# A nanobody against a MerR-type helix-turn-helix protein

The starting design is a 123-residue nanobody that sets all three CDR loops against its target, an HTH merR-type domain-containing protein from Actinomycetota. The structures and the effect of every mutation are computed predictions, not measurements.

Target: MAETNVEWLTPKEMATRCGISPETLRYYEQEGLLNVVARNAGNQRRYDADDVAWVEVLRCLRVTALPIRELKRFAELVRQGNDGLAGRIDLLKAHRREVLAQRRALDGALKMIAHKIDVYAQQLDSVPPVDTHGMNTTPTLRGQGVRRAL

Starting design: QVQLVETGGGLVQAGGSLRLSCVASGGTFSSSRMGWFRQAPGKERDFVAGISKHLGLTYYQDSVKGRFTISRDNAKNTVYLQMNSLKPEDTAVYYCKAPAPSPDGSSKGVDVWGRGTLVTVSS

In silico complex, binder last:
Amino acid sequence: MAETNVEWLTPKEMATRCGISPETLRYYEQEGLLNVVARNAGNQRRYDADDVAWVEVLRCLRVTALPIRELKRFAELVRQGNDGLAGRIDLLKAHRREVLAQRRALDGALKMIAHKIDVYAQQLDSVPPVDTHGMNTTPTLRGQGVRRAL
Amino acid sequence: QVQLVETGGGLVQAGGSLRLSCVASGGTFSSSRMGWFRQAPGKERDFVAGISKHLGLTYYQDSVKGRFTISRDNAKNTVYLQMNSLKPEDTAVYYCKAPAPSPDGSSKGVDVWGRGTLVTVSS
């Protein structure tokens, strides 16, 4: 890819571009997660596309529940360049195992939820229709049996 | 105030190898995205290779893929270009570049260029 059209973002633009709050961006900076951030002549922070990509990596790891301490360790290993590469691989392998465990738990929860939906749908089909003079003609997790079963 | 200095150029025969270095000094550009460009006589400056700031993602012009390798050593504020299997058409002045925020606050920024190092590949 040819290097062209580098755009430099203010902190507000950076937060918007990354889909995070300005408070989250400040938090990442305070925790040492942003590495070196360029500054203009007025000593104001400026962010480029590489900074955006980096924050997107940080978000991915946080969304999958990597603890903040491990995220700081990851950032430190990145700053070490090639010397930190083996450590980065080890950290990510361990995190992948944890994410896979979370996915299995979610798959199990989804099966249970699907089963409950089927059971309650069958129960609902056994309930006589509520006419316009009934207590509730709009399903709202349902009046008598269905509502109480929740 | 940031300066980039290229070294490692010289005369080499076709099929040979050279390693270029670009050392950054006098600023906070040690973590900047870095790129190599080259300018053959009578031609415009052309992109050769680039390396991203944080993740170390590399990019290459098609004509150099598999022959050239860009790398960086952040502790030394240095970017390298390993050039193997050199051809006469690789003859050029090679420049390193780092983009920087504009001094006046413009979002477009400015480019900081090195002085260049001459690579001559004889047939």
């Amino acid at each position: 890819m040819a290097e062209t059209n580098v755009e430099w973002l203010t902190p507000k633009e950076m937060a918007t571009r990354c889909g995070i709050s300005p408070e989250t961006l400040r938090y990442y900076e305070q925790e040492g997660l942003l590495n070196v951030v360029a500054r203009n002549a007025g000593n104001q922070r400026r962010y480029d596309a590489d900074d955006v990509a980096w924050v997107e990596v940080l978000r991915c790891l946080r969304v999958t529940a990597l603890p903040i301490r491990e995220l700081k360790r990851f950032a430190e290993l990145v700053r070490q360049g090639n010397d930190g590469l083996a450590g980065r691989i080890d950290l990510l392998k361990a995190h992948r195992r944890e994410v896979l465990a979370q996915r299995r738990a979610l798959d199990g929860a989804l099966k249970m939820i699907a089963h409950k939906i089927d059971v309650y749908a069958q129960q609902l089909d056994s309930v006589p229709p509520v006419d316009t003079h009934g207590m509730n003609t709009t399903p709202t997790l349902r009046g008598q049996g269905v509502r109480r079963a929740l | 105030q940031v300066q980039l200095v290229e070294t490692g150029g010289g005369l080499v025969q076709a099929g040979g190898s050279l390693r270029l270095s670009c050392v950054a000094s006098g600023g906070t550009f040690s973590s900047s995205r870095m790129g190599w460009f080259r300018q053959a006589p009578g031609k415009e400056r052309d992109f050769v290779a680039g390396i991203s700031k944080h993740l170390g993602l590399t990019y290459y012009q098609d004509s150099v893929k598999g022959r050239f390798t860009i790398s960086r050593d952040n502790a030394k504020n240095t970017v390298y270009l390993q050039m193997n299997s050199l051809k006469p058409e690789d003859t050029a002045v090679y420049y390193c570049k780092a983009p920087a925020p504009s001094p006046d606050g413009s979002s477009k920024g400015v480019d900081v260029w090195g002085r260049g190092t001459l690579v001559t590949v004889s047939s």

Numbering runs sequentially along each chain, with no antibody scheme. On one side, the binder meets an acidic patch on a target helix: its R33 and K53 form salt bridges with the target's D50 and D51, respectively, while its H54 and L55 lean on the target's W54. On the other, CDR3 hydrogen-bonds through its backbone to the target's W8 and sets P101 against that tryptophan. The binder's F47 and Y59 meet the target's N-terminus.

## The W8 surface and the acidic patch

The first candidate is R33Q+P101E. In CDR1, R33 lies against the target's E3 and pairs with D50; in CDR3, P101 nestles among the target's W8, A38, N40 and R46. The candidate is predicted to bind worse than the start. It cannot be placed reliably, and either the removal of a salt-bridging arginine or the charge replacing proline could be responsible.

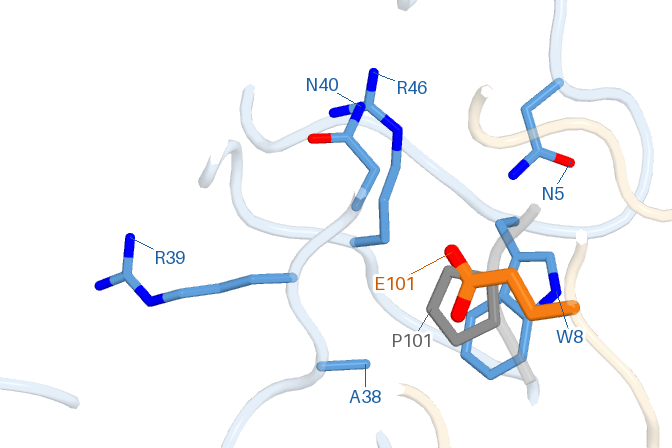
P101E near the target's W8, A38, N40 and R46, with the old side chain in gray, the new one in orange and target residues in blue. In every panel, a dashed line is a polar contact in that particular model; only those that persist from model to model count as bonds in the text.

P101F+K108F replaces the same proline along with K108, a CDR3 residue that only grazes the target's V6 and W8. Predicted binding is worse than for the start, with no dependable pose. Phenylalanine may be too bulky for the proline's place, though the two mutations cannot be separated.

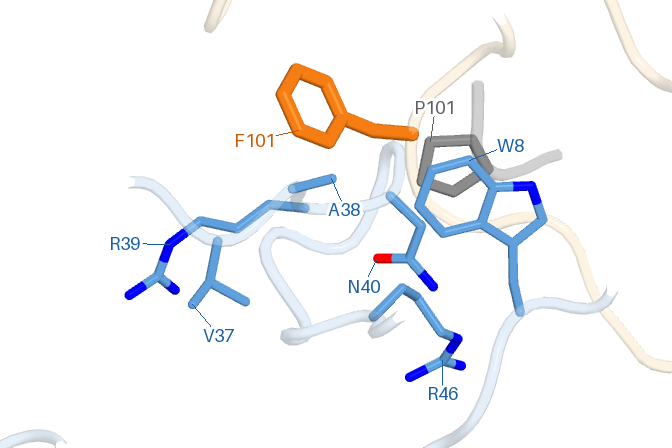
P101F, laid onto the earlier design's pose, among the target's W8, A38, N40 and R46.

Next is K53W+S107R. In CDR2, K53 pairs with the target's D51 and makes a backbone hydrogen bond to D50, while S107 in CDR3 bonds to the target's W8, backbone to backbone. This candidate is predicted to bind about as well as the start and is not kept. The pose shifts: W53 rests on the target's N35 and R79, and R107 retains the backbone bond while adding salt bridges to the target's E7 and E13. Meanwhile the binder's S31 leaves V36 and its H54 leaves N35, so gains and losses may cancel.

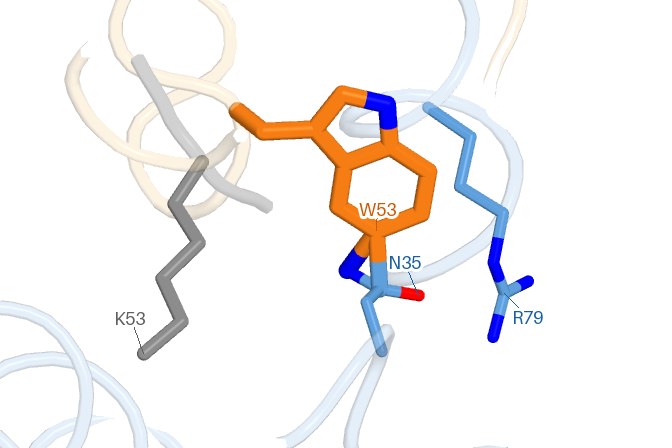
K53W beside the target's N35 and R79, with the old binder laid onto the new pose.

P101D changes only the proline that sits against the target's W8, A38, N40 and R46. It is predicted to bind worse, and no trustworthy pose emerges. An aspartate might seem a natural partner for R46, but the site probably prefers proline's compact nonpolar ring, or the restraint it puts on the loop.

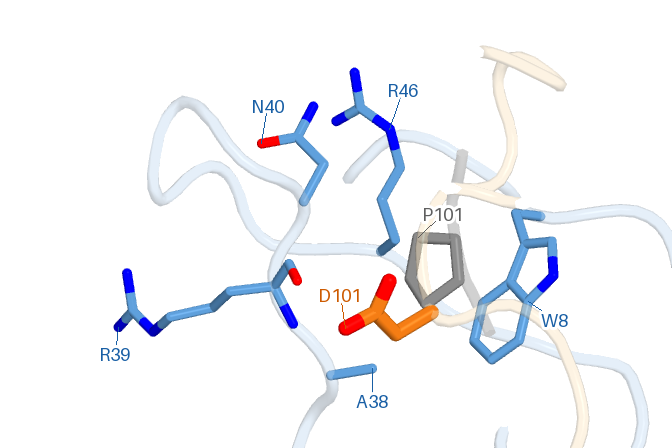
P101D, laid onto the earlier design's pose, with the target's W8, A38, N40 and R46.

One position earlier, A100V alters a residue whose backbone hydrogen-bonds to the target's W8. The prediction is for better binding, and this becomes the best design so far. V100 keeps the same bond; elsewhere the binder's S31 gains contact with A38 and its F47 loses contact with M1. These changes do not clearly explain the gain, though a beta-branched side chain may steady an extended backbone.

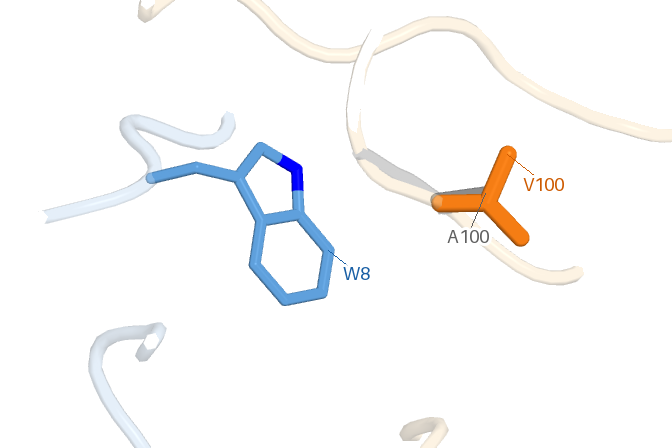
A100V next to the target's W8.

## CDR2 around D50, with partners in CDR3

With V100 in place comes K53H+P101S. Here K53 forms salt bridges with the target's D48 and D51 and still bonds to D50, while P101 occupies its usual place by W8. The pair is predicted to bind much worse than the best design so far, and its placement is uncertain. Losing the proline is a plausible cause, given P101D, but the histidine may contribute.

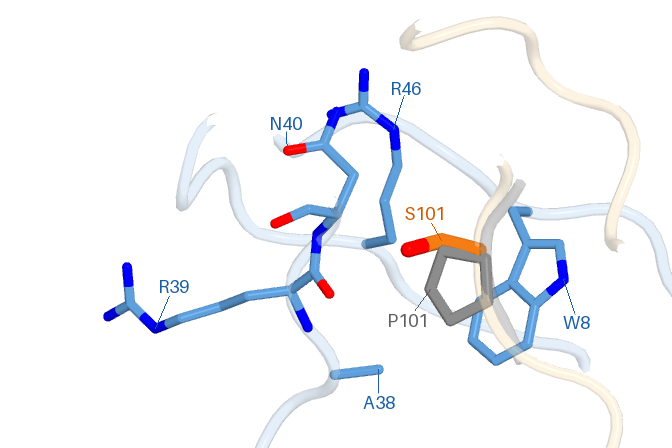
P101S among the target's W8, A38, N40 and R46.

K53F alone exchanges that lysine, with its links to the target's D48, D50 and D51, for an aromatic ring. This candidate is predicted to bind better, and K53F is carried forward with A100V. F53 lies against the target's N35 and R79, as tryptophan did. The binder's S32 and S52 now hydrogen-bond to D50, and its H54 trades a bond to N35 for one to the backbone of V36. Exposed salt bridges are often worth little, and the new packing and hydrogen bonds seem to outweigh them.

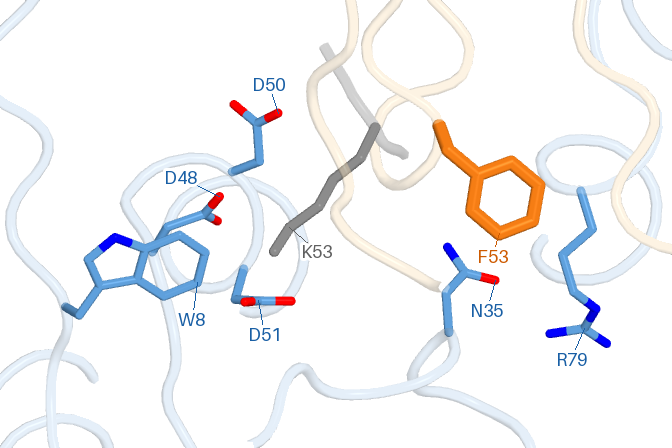
K53F with the target's N35, D48, D50, D51 and R79.

S52Y+S107L changes two binder serines: S52, now bonded to the target's D50, and S107, whose backbone pairs with that of W8. Predicted binding is far worse, with no reliable pose to inspect. Since position 107 kept its backbone bond even as arginine, suspicion falls on tyrosine crowding D50, though neither mutation is tested alone.

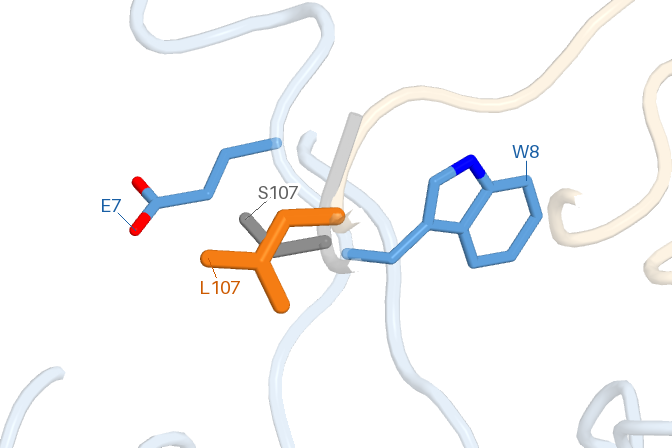
S107L alongside the target's E7 and W8.

In S52N+D111Q, the serine bonded to the target's D50 changes together with D111, a CDR3 residue that just brushes the target's T4. This too is predicted to bind much worse and cannot be positioned with confidence. The shared loss of S52 suggests that a small hydroxyl suits this spot, although D111 could matter to the shape of its loop.

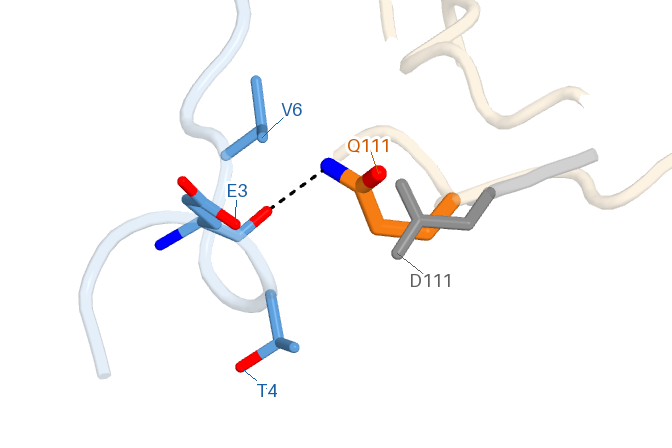
D111Q near the target's E3, T4 and V6.

## Along CDR3 and at the tip of CDR2

P99V replaces a CDR3 proline that now has only glancing contact with the target's V6 and W8. The candidate is predicted to bind far worse than the best design so far, and yields no credible pose. So little direct contact hardly accounts for that; more likely the proline holds CDR3 in a shape that presents its neighbors to W8.

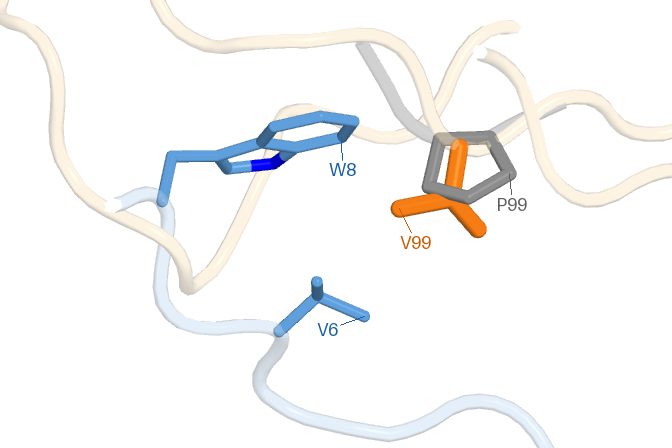
P99V, laid onto the earlier design's pose, by the target's V6 and W8.

H54Y enlarges a CDR2 residue that rests on the target's N35 and hydrogen-bonds to D51 and the backbone of V36. Much worse binding is predicted. The tyrosine does find contacts, lying against the target's D50, D51, W54 and V78 with a backbone bond to D50. But the histidine's hydrogen bonds are gone, the binder's R33 loses its salt bridge to D50, and its F53 leaves N35. The larger ring appears to fit only by disrupting the polar network around it.

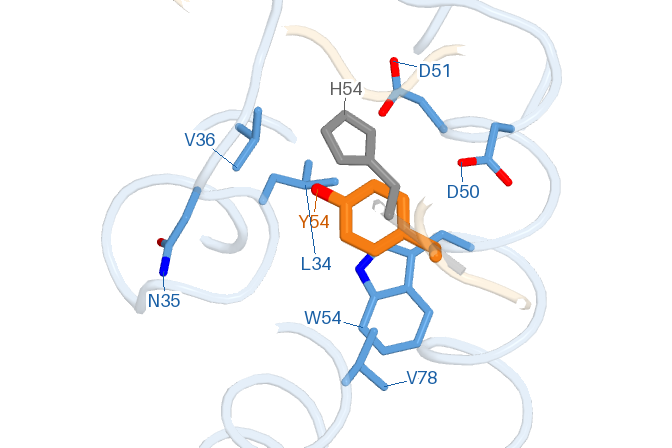
H54Y amid the target's N35, V36, D50, D51, W54 and V78.

K108G removes the side chain from a CDR3 residue that skims the target's V6 and W8. Predicted binding is essentially unchanged, and the mutation is not kept. G108 stays in faint contact with W8, and the binder's G105 gains a backbone hydrogen bond to the target's R46. The lysine side chain apparently contributes little.

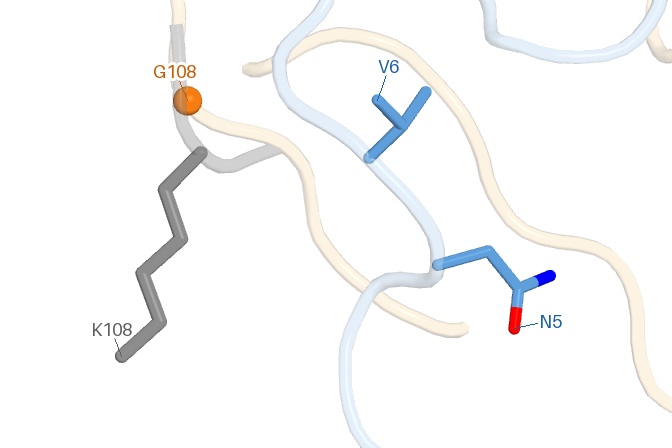
K108G near the target's N5 and V6.

P101L puts an aliphatic side chain where proline meets the target's W8, A38, N40 and R46. It is predicted to bind much worse. Leucine keeps all those neighbors and also reaches the target's R39, yet the binder's V100 loses its backbone bond to W8. Nonpolar contact alone therefore seems insufficient, and a role for proline in setting the backbone would fit every replacement tried here.

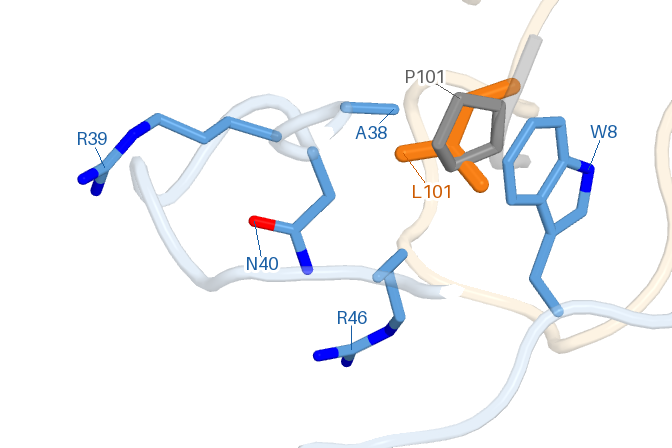
P101L against the target's W8, A38, R39, N40 and R46.

## The helix face and the rim of the site

L55F+K108P combines a change at L55, which sits against the target's D50, A53 and W54, with one at the lightly engaged K108. The candidate is predicted to bind far worse, and its pose is unresolved. Phenylalanine may overfill the space by the helix, or proline may distort CDR3 next to the backbone bond made by S107. Tolerance of glycine at 108 need not extend to proline.

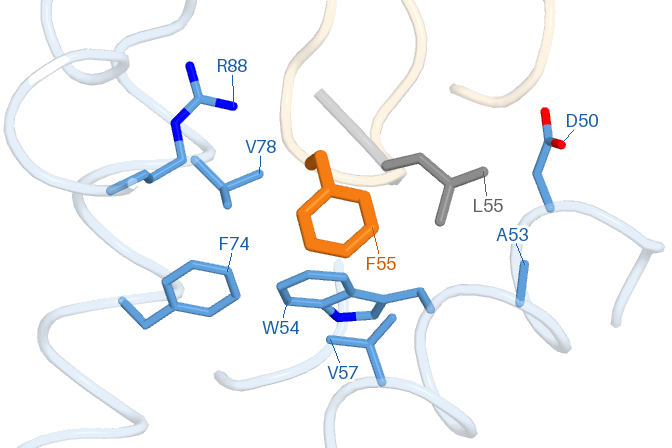
L55F facing the target's D50, A53, W54, V78 and R88.

T28Y+H54S changes T28, a CDR1 residue with no lasting target contact, and the histidine that touches the target's N35 and bonds to V36 and D51. This pair is predicted to bind better, and both mutations are kept. S54 preserves a hydrogen bond to the target's D51, touches D50 and makes a backbone bond to N35, while Y28 only grazes R39, N40 and N43. The binder's S30 gains a bond to the backbone of V37, its S32 switches from D50 to D48, and its F53 leaves N35. A small polar residue at 54 may let the loops settle more closely, consistent with the result for tyrosine, but the credit cannot be divided between the mutations.

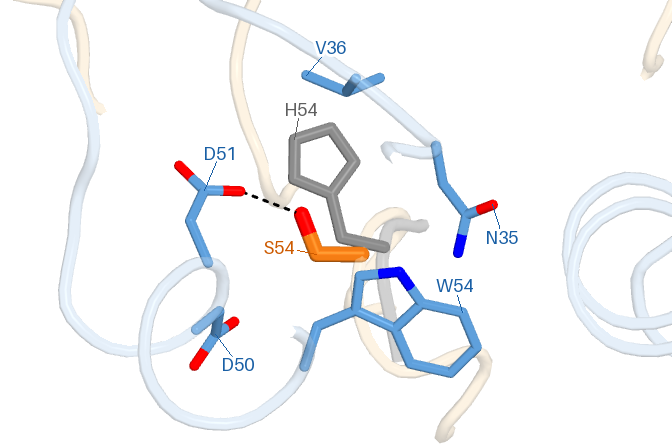
H54S with the target's N35, V36, D50, D51 and W54.

## The whole interface

The best design overall is T28Y+K53F+H54S+A100V. It is predicted to bind much better than the start, with moderate confidence in the modelled interface.

Final design: QVQLVETGGGLVQAGGSLRLSCVASGGYFSSSRMGWFRQAPGKERDFVAGISFSLGLTYYQDSVKGRFTISRDNAKNTVYLQMNSLKPEDTAVYYCKAPVPSPDGSSKGVDVWGRGTLVTVSS

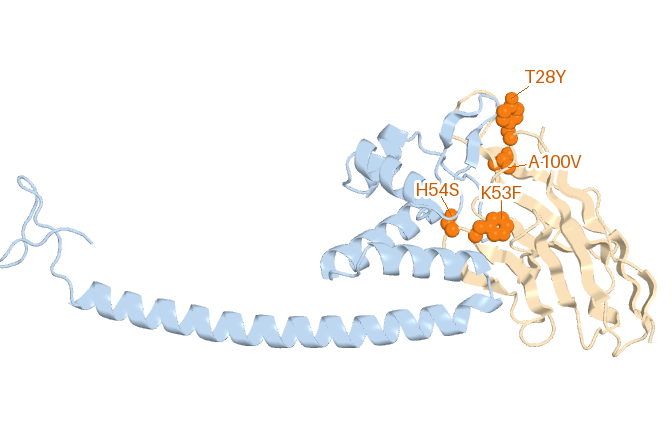
The final complex, with the target in pale blue, the binder in pale orange and side chains that differ from the start as orange spheres.

The predictions favor a binder whose CDR3 lays its backbone along the target's V6 and W8, hydrogen-bonding through V100, S107 and G109. That arrangement does best with proline at binder positions 99 and 101 and valine between them, while the side chain at 108 appears dispensable.

Around the target's D48, D50 and D51, they favor small hydrogen-bonding side chains, the binder's S32, S52 and S54, with R33 supplying a salt bridge. Binder position 53 does better as phenylalanine than as lysine despite the nearby acids, and leucine at 55 suits the helix face at the target's A53 and W54.

The clearest things to avoid are replacing P99 or P101 and putting a ring as large as tyrosine at binder position 54. Larger residues at 52 and 55 and proline at 108 also look unfavorable, though that evidence comes only from paired mutations.